Shaping a minibinder for a bacterial BFN domain protein

The starting design is a 92-residue minibinder that lays a helix and a strand against its target, a bacterial BFN domain-containing protein.

Target sequence: MRIQMELARILIRELNPAQLIELREVGVDAAHARSFPILIGIAEAIAIDRRLSGVEIGRPMTHDLLANTIEQLGASLDSIAITEIIDGTFYALLNLTDNTGRQIDIDARPSDAIALGIAGDVPIFVDESVIAHATLPPMDGFGRPEDFES

Starting binder: DFDFLIRLFKALYLLLDDEKARNELAEAFEKLFNEALKDSDLDDEEKEFELERYKYFAKVFRKFYDNNNDGDGFRVWDKDNGRWYYRRRRRQ

In silico complex, binder last:
Amino acid sequence: MRIQMELARILIRELNPAQLIELREVGVDAAHARSFPILIGIAEAIAIDRRLSGVEIGRPMTHDLLANTIEQLGASLDSIAITEIIDGTFYALLNLTDNTGRQIDIDARPSDAIALGIAGDVPIFVDESVIAHATLPPMDGFGRPEDFES
Amino acid sequence: DFDFLIRLFKALYLLLDDEKARNELAEAFEKLFNEALKDSDLDDEEKEFELERYKYFAKVFRKFYDNNNDGDGFRVWDKDNGRWYYRRRRRQ
């Protein structure tokens, strides 16, 4: 069973090789919404941030080029699915529909899928098994960066 | 309670400032977690699930919250606020 989630946070420590994004359950009261982190690289975090913020920087970056390519071929990115976590690695699919109505699923890293879909508010779905694996039960935001300041 | 052990690991890991001590704690805690699993009434699949869960969170703590001389804080974008802000890591 797949649960709709959203990109809730991006956490960047620029000199650190690893960065975090956080996905959060959609349509659930904040006290009960499940969330989990995904480790990504700095380049992937920047790509998500740039597409999220919509800042024009001149030449299209890789994910901008990919989005434009999909559009120019008459296809659409309908959704993203995060389907598995194996040895700490998340696996994702891009769910596309071409201009003839054929559905196409393409393997992608979650960071690339999110960077591609974030500008168009593409829905993100996460398999229940992934959520169960990656989520601690809510306990006053345990595991979130702000826990360190309280 | 395995969730408690994960929370305890986080708390102890983040109290240490020395990277070598943090790594030694992580190795010792993995052994402790394995011993706790052996003493549990979980079946083999449930034990594997909990161990992989622990390893996942330990990886997140070690990889992101590591004290690597880039300062005490980080930049955060938060969907609820729609803007970037800085968060200072709590000093121990």
């Amino acid at each position: 069973m797949r649960i709709q989630m959203e990109l809730a946070r991006i956490l960047i420590r620029e000199l650190n090789p690893a960065q975090l994004i956080e996905l959060r359950e959609v349509g659930v009261d904040a006290a009960h919404a499940r969330s989990f982190p995904i480790l990504i690289g700095i380049a992937e975090a920047i790509a998500i941030d740039r597409r999220l913020s919509g800042v024009e920087i001149g030449r299209p970056m890789t994910h901008d080029l990919l989005a434009n390519t999909i559009e120019q071929l008459g296809a659409s990115l309908d959704s993203i699915a995060i389907t598995e976590i194996i040895d700490g690695t998340f696996y994702a699919l891009l769910n596309l529909t071409d201009n003839t109505g054929r559905q196409i699923d393409i393997d992608a890293r979650p960071s690339d899928a999110i960077a591609l879909g974030i500008a168009g508010d593409v829905p993100i779905f996460v398999d229940e098994s992934v959520i169960a694996h990656a989520t601690l039960p809510p306990m006053d935001g345990f595991g979130r960066p702000e826990d360190f300041e309280s | 309670d395995f969730d408690f052990l994960i929370r305890l690991f986080k708390a102890l890991y983040l109290l240490l400032d020395d990277e070598k001590a943090r790594n030694e704690l992580a190795e010792a805690f993995e052994k402790l977690f394995n011993e706790a699993l052996k003493d549990s009434d979980l079946d083999d699949e449930e034990k594997e699930f909990e161990l992989e869960r622990y390893k996942y969170f330990a990886k997140v703590f070690r990889k992101f919250y590591d004290n690597n001389n880039d300062g005490d804080g980080f930049r955060v974008w938060d969907k609820d606020n729609g803007r970037w802000y800085y968060r200072r890591r709590r000093r121990q």

On the binder's third helix, Tyr56, Phe57, Val60 and Phe64 cover a largely nonpolar target surface that includes Leu20, Pro37, Leu39 and Leu136. The binder's first strand pairs with the backbone of target Ile10 and Ile12, while its first helix and second strand meet the target's acidic C-terminal tail. Every structure and outcome here is computed, and none is measured. Each trial mutates the best design so far, called the parent.

Problem 1. What do N68M, V76I and K79R do together?

Solution. Predicted binding is improved, and all three are carried forward. Binder Arg79 keeps the lysine's contacts and adds a salt bridge to target Glu6 and a hydrogen bond to the Leu7 backbone. Binder Met68 gains contact with target Arg13, while Ile76, like the valine, only grazes the target. The new contacts plausibly help, but no mutation can be credited alone.

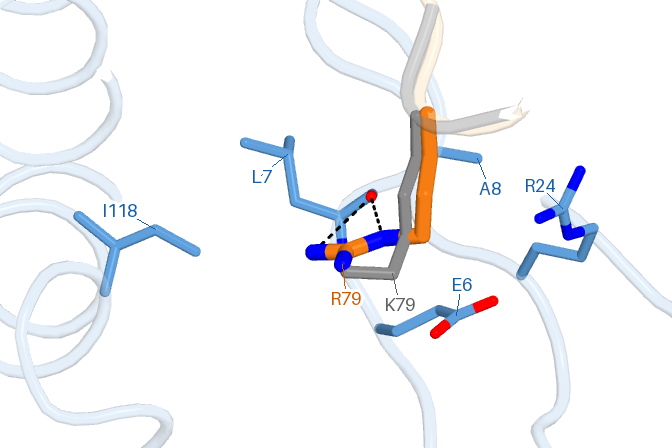
K79R beside target Glu6, Leu7 and Ala8, with the old side chain gray, the new one orange and target residues blue. Dashes in these pictures mark polar contacts in a single prediction; the text follows the consensus of the predictions, so the two can differ.

Problem 2. How does R53E, in the third helix, fare?

Solution. It is inferior by the score, so the parent stays. Binder Arg53 hydrogen-bonds to the backbone of target Ala132, His133 and Thr135, which glutamate hardly reaches. Glutamate cannot donate hydrogen bonds to backbone carbonyls, a likely reason for the loss.

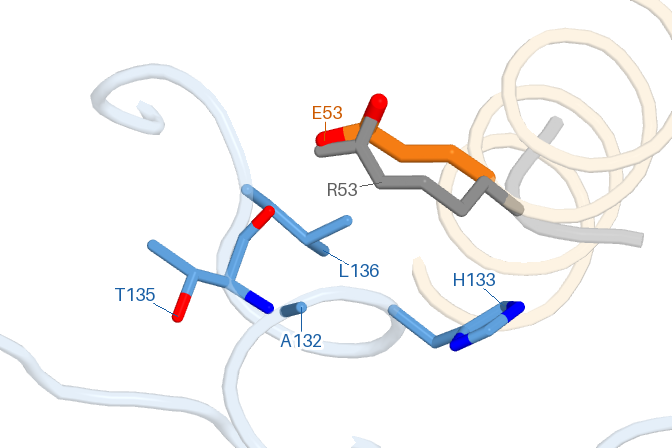
R53E near target Ala132, His133 and Thr135.

Problem 3. What follows from R7Y with W77H?

Solution. Predicted binding is reduced, and both are dropped. Binder Tyr7 retains most of the arginine's tail contacts. Binder His77 still pairs with target Ile10 and gains a hydrogen bond to Asp49, but gives up the tryptophan's packing against target Leu7 through Ile10 and Leu52. Losing the broad ring may be the cost, though this trial does not isolate it.

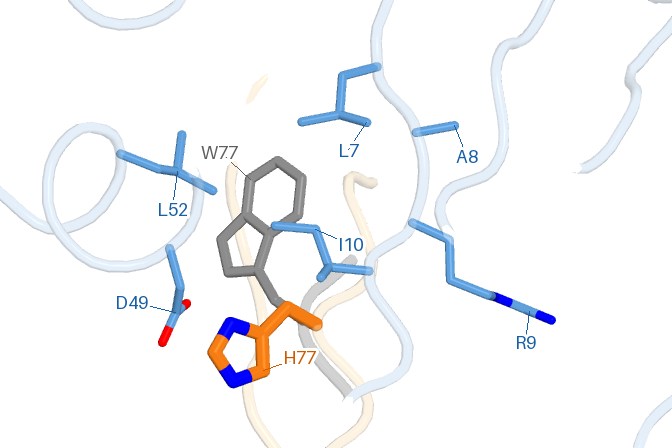
W77H among target Leu7, Ile10, Asp49 and Leu52.

Problem 4. Do R87L and R90H change the prediction?

Solution. Predicted binding is essentially unchanged, and the parent is retained. Both binder arginines only skim the target's tail, whereas Leu87 rests against target Phe148 through Ser150, and binder His90 against target Glu149. The added contact brings no evident advantage.

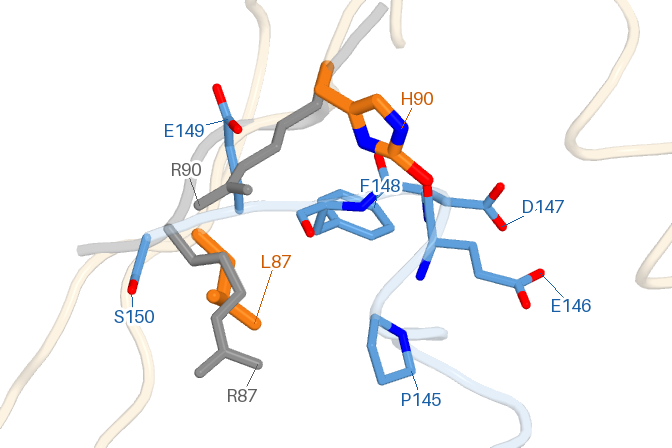
R87L and R90H along target Pro145 through Ser150.

Problem 5. What is the effect of V60P, R75E and R88M?

Solution. The variant is far inferior by the score and is discarded. It cannot be placed reliably on the target, so only the old contacts offer clues. Binder Val60 sits against target Pro37 and Leu39, and proline there could distort the helix. Binder Arg75 forms a salt bridge with target Glu14, which glutamate would probably repel. Binder Arg88 has little contact to lose in this parent.

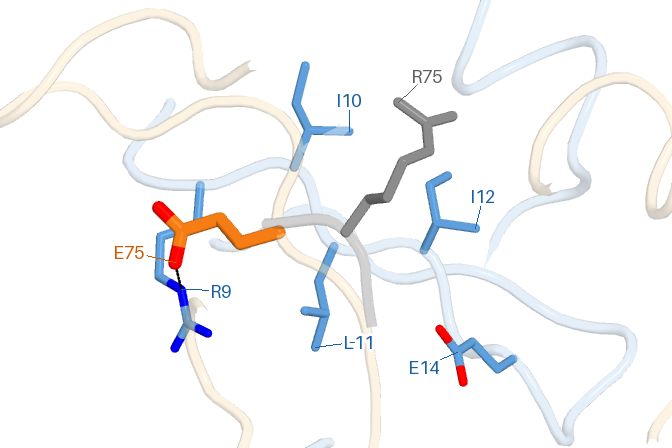
R75E with target Ile12 and Glu14.

Problem 6. How do K59Y and Y86R compare with the parent?

Solution. The pair is superior by the score and joins the parent. Binder Tyr59 lies against target Leu39, as the lysine does. Binder Arg86 brushes target Glu14, Glu149 and Ser150, where tyrosine has no stable contact. Elsewhere, binder Lys10, Tyr65 and Arg89 gain tail contacts while Ile6 and Arg7 lose some. Either a ring beside leucine or positive charge near acids could contribute.

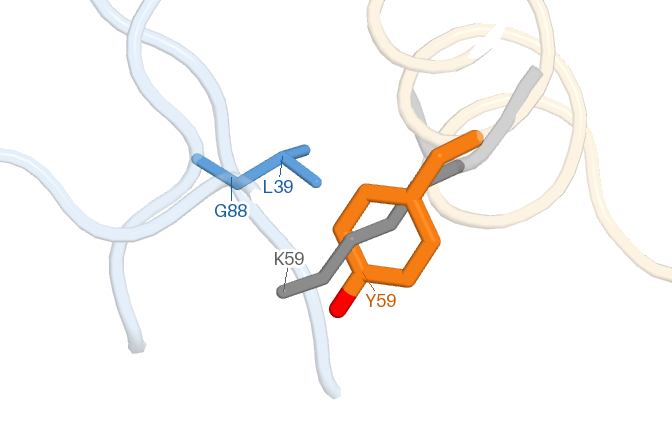
K59Y near target Leu39 and Gly88.

Problem 7. What does R7Y do alone?

Solution. It leaves predicted binding about the same and is not adopted. Binder position 7 trades a salt bridge with target Asp140 for packing against Met139, apparently an even exchange. This points toward W77H as the liability in trial 3, although the parent differs.

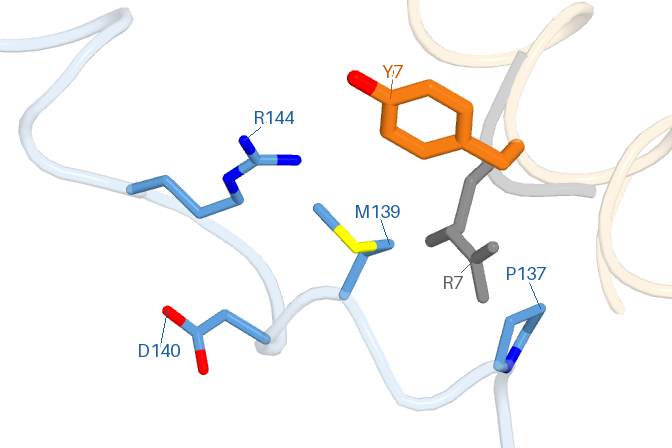
R7Y beside target Met139 and Asp140.

Problem 8. What happens with L14K and R87N?

Solution. Predicted binding is greatly reduced, and neither is kept. Binder Leu14 touches target Asp147, but lysine finds no lasting partner. Binder Arg87 lies against target Phe148 and hydrogen-bonds to Ser150, and the shorter asparagine does neither. Binder Arg88 also loses its backbone pairing with target Glu149, suggesting a wider release of the tail.

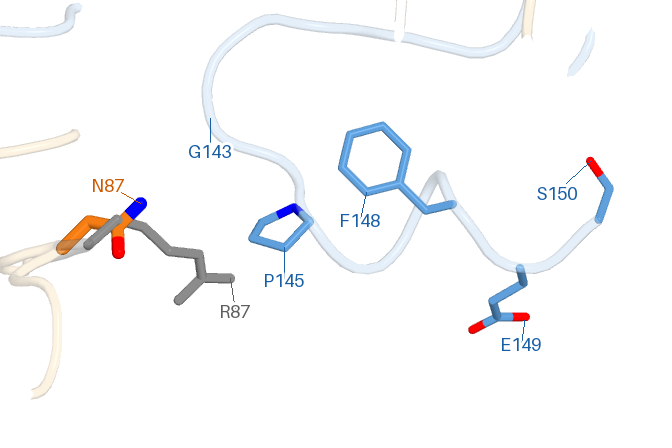
R87N with target Gly143, Phe148 and Ser150.

Problem 9. Where do R7N and F49H leave the design?

Solution. It is roughly level by the score, so the parent stands. Binder Asn7 lacks the arginine's salt bridge to target Asp140. Binder His49 loses the phenylalanine's contact with target His133 but hydrogen-bonds to the Ala132 backbone. These changes may be minor or may offset each other.

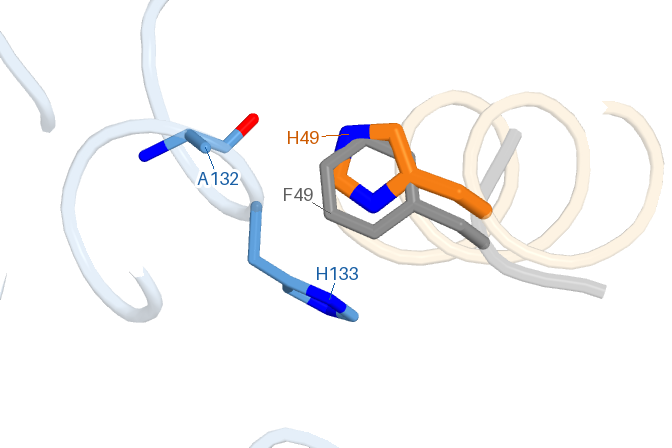
F49H beside target Ala132 and His133.

Problem 10. What comes of G73R with R86M?

Solution. The pair reduces predicted binding and is set aside. Replacing a glycine with little contact, binder Arg73 gains a salt bridge to target Glu14, while Met86 loses the arginine's light touch on the target's acids. Binder Tyr65 and Met68 also let go of target Phe148. The losses seem to outweigh the new bridge.

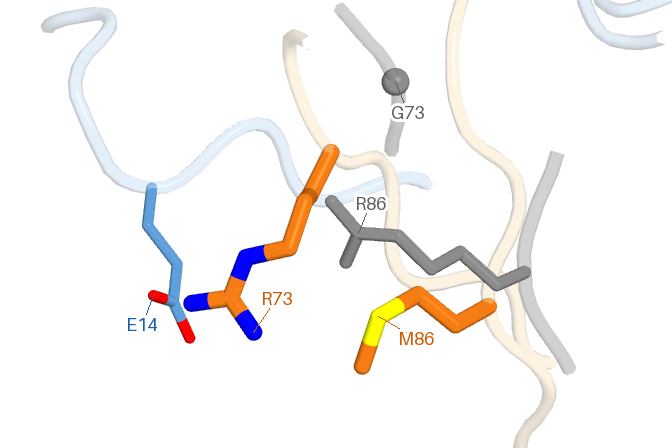
G73R and R86M with target Glu14.

Problem 11. How does the second strand respond to R88E?

Solution. Predicted binding is reduced, so the arginine stays. Binder Arg88 holds target Glu149 through both backbone pairing and a salt bridge. Glutamate loses both and ends up near the like charge of target Glu14. Negative charge appears poorly suited to this acidic region.

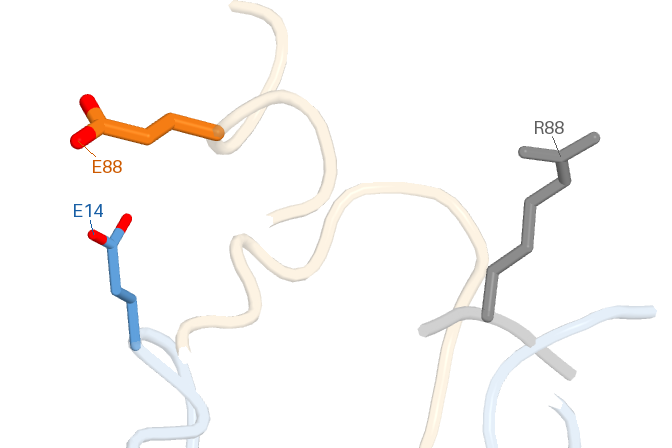
R88E near target Glu14, with the old binder laid onto the new pose.

Problem 12. What does F49L do in the third helix?

Solution. It improves predicted binding and is carried forward. Binder Leu49 meets target Ala132 and His133, just as phenylalanine does, so its own contacts do not explain the gain. The smaller side chain may let the interface settle: binder Glu52 gains a hydrogen bond to target His133, and binder Lys10 and Leu14 engage target Asp140 and Phe148, respectively.

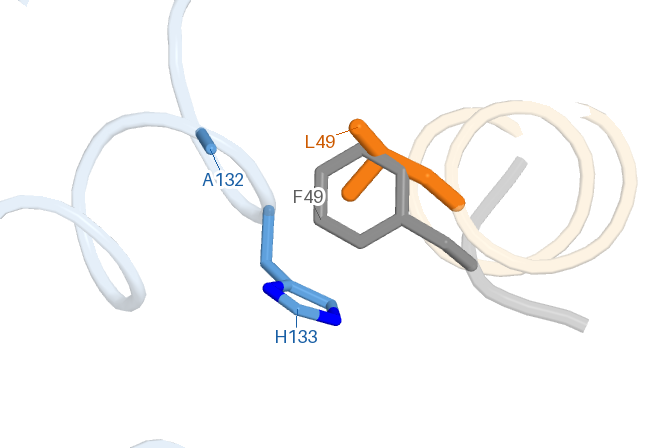
F49L beside target Ala132 and His133.

Problem 13. What results from R75K and R79L?

Solution. By the score the variant is far inferior, and it is dropped. Binder Lys75 moves the salt bridge from target Glu14 to Asp49. Binder Leu79 loses the bridge to target Glu6 and the hydrogen bond to Leu7. Backbone pairing survives at both positions, which suggests that one or both arginine side chains matter, although some tail contacts also disappear.

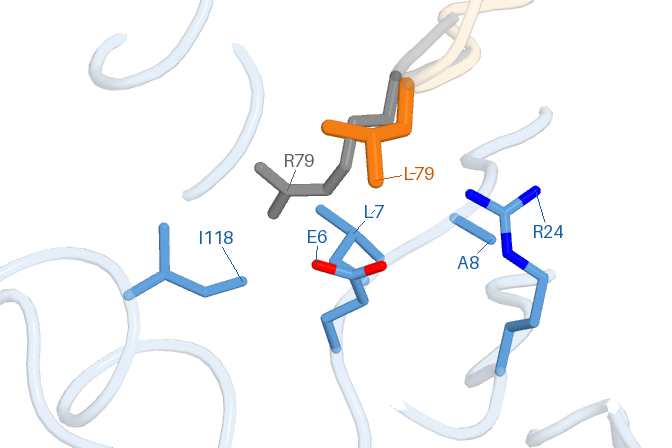
R79L beside target Glu6, Leu7 and Ala8.

Problem 14. How does E35K, in the second helix, turn out?

Solution. Predicted binding is reduced, and the parent remains. Neither residue at binder position 35 makes steady contact with the target. Binder Lys10 loses its bridge to target Asp140, but the contacts do not reveal why.

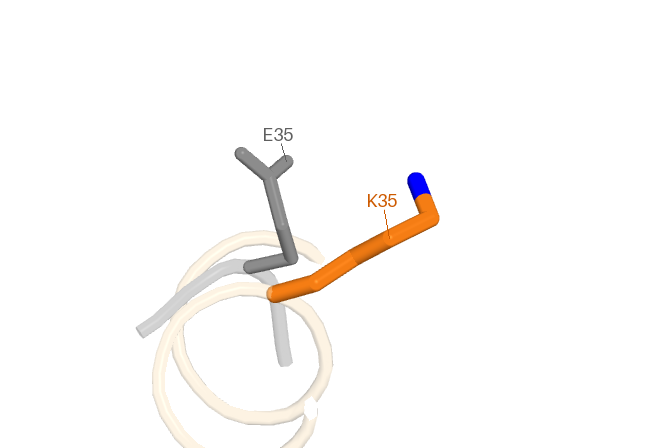
E35K, with no target residue close enough to draw.

Problem 15. What do I6L, R88K and R90A produce?

Solution. They sharply reduce predicted binding and are discarded. Binder Leu6 preserves the contact with target Pro137. Binder Lys88 and Ala90, however, lose the arginines' hold on target Glu149 and Glu146. A looser tail is the likely cause, and keeping a positive charge at 88 does not suffice in this combination.

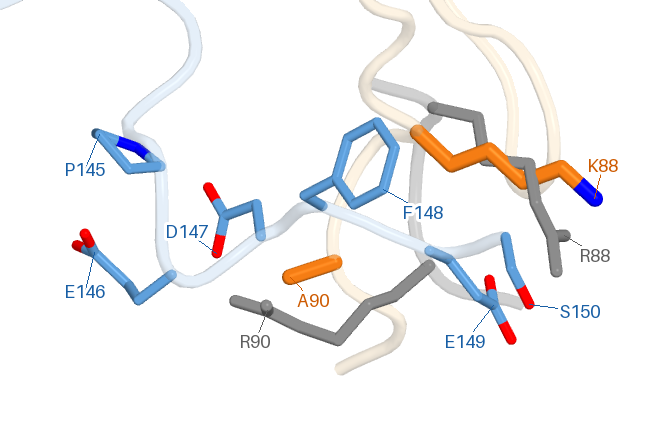
R88K and R90A along target Pro145 through Ser150.

Problem 16. How do F57W, R75W and R89F fare together?

Solution. The result is far inferior by the score, and none is kept. Binder Trp57 gains target Pro37 and Ala134 but loses Thr135 and Pro137. Binder Trp75 hydrogen-bonds to target Glu14 in place of a salt bridge, and binder Phe89 loses the arginine's contact with target Phe148. Added bulk and lost charge could both be responsible.

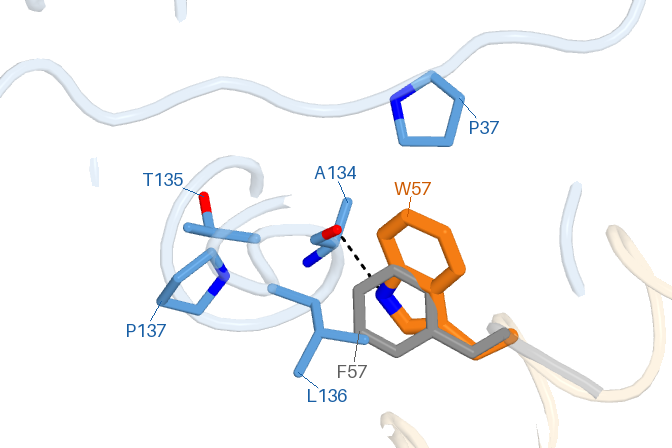
F57W among target Pro37 and Ala134 through Pro137.

The best design comes from trial 12 and carries F49L, K59Y, N68M, V76I, K79R and Y86R. It is far superior to the start by the score, and its interface is predicted with confidence.

Final binder: DFDFLIRLFKALYLLLDDEKARNELAEAFEKLFNEALKDSDLDDEEKELELERYKYFAYVFRKFYDNMNDGDGFRIWDRDNGRWYRRRRRRQ

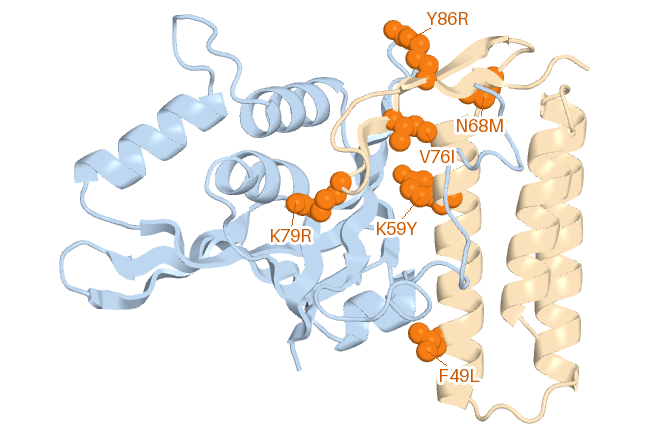
The final complex, with the target pale blue, the binder pale orange and side chains that differ from the start as orange spheres.

The predictions favor a binder strand paired with target Ile10 and Ile12, with the broad ring of binder Trp77 against target Leu7 and Leu52, and arginines at 75 and 79 facing target Glu14 and Glu6. On the binder's third helix they favor leucine at 49 and a hydrogen-bond donor, arginine, at 53. Binder Tyr56, Phe57, Val60 and Phe64 supply nonpolar packing, though none is tested alone.

The target's acidic tail appears best held by binder Lys10, Leu14 and the arginines at 87 through 90, with the clearest evidence at 88. Binder position 7 is tolerant. The predictions disfavor glutamate at 53 or 88 and, for unclear reasons, lysine at 35. Combined mutations also caution against proline in the third helix, a smaller ring at 77 and replacing binder Arg75.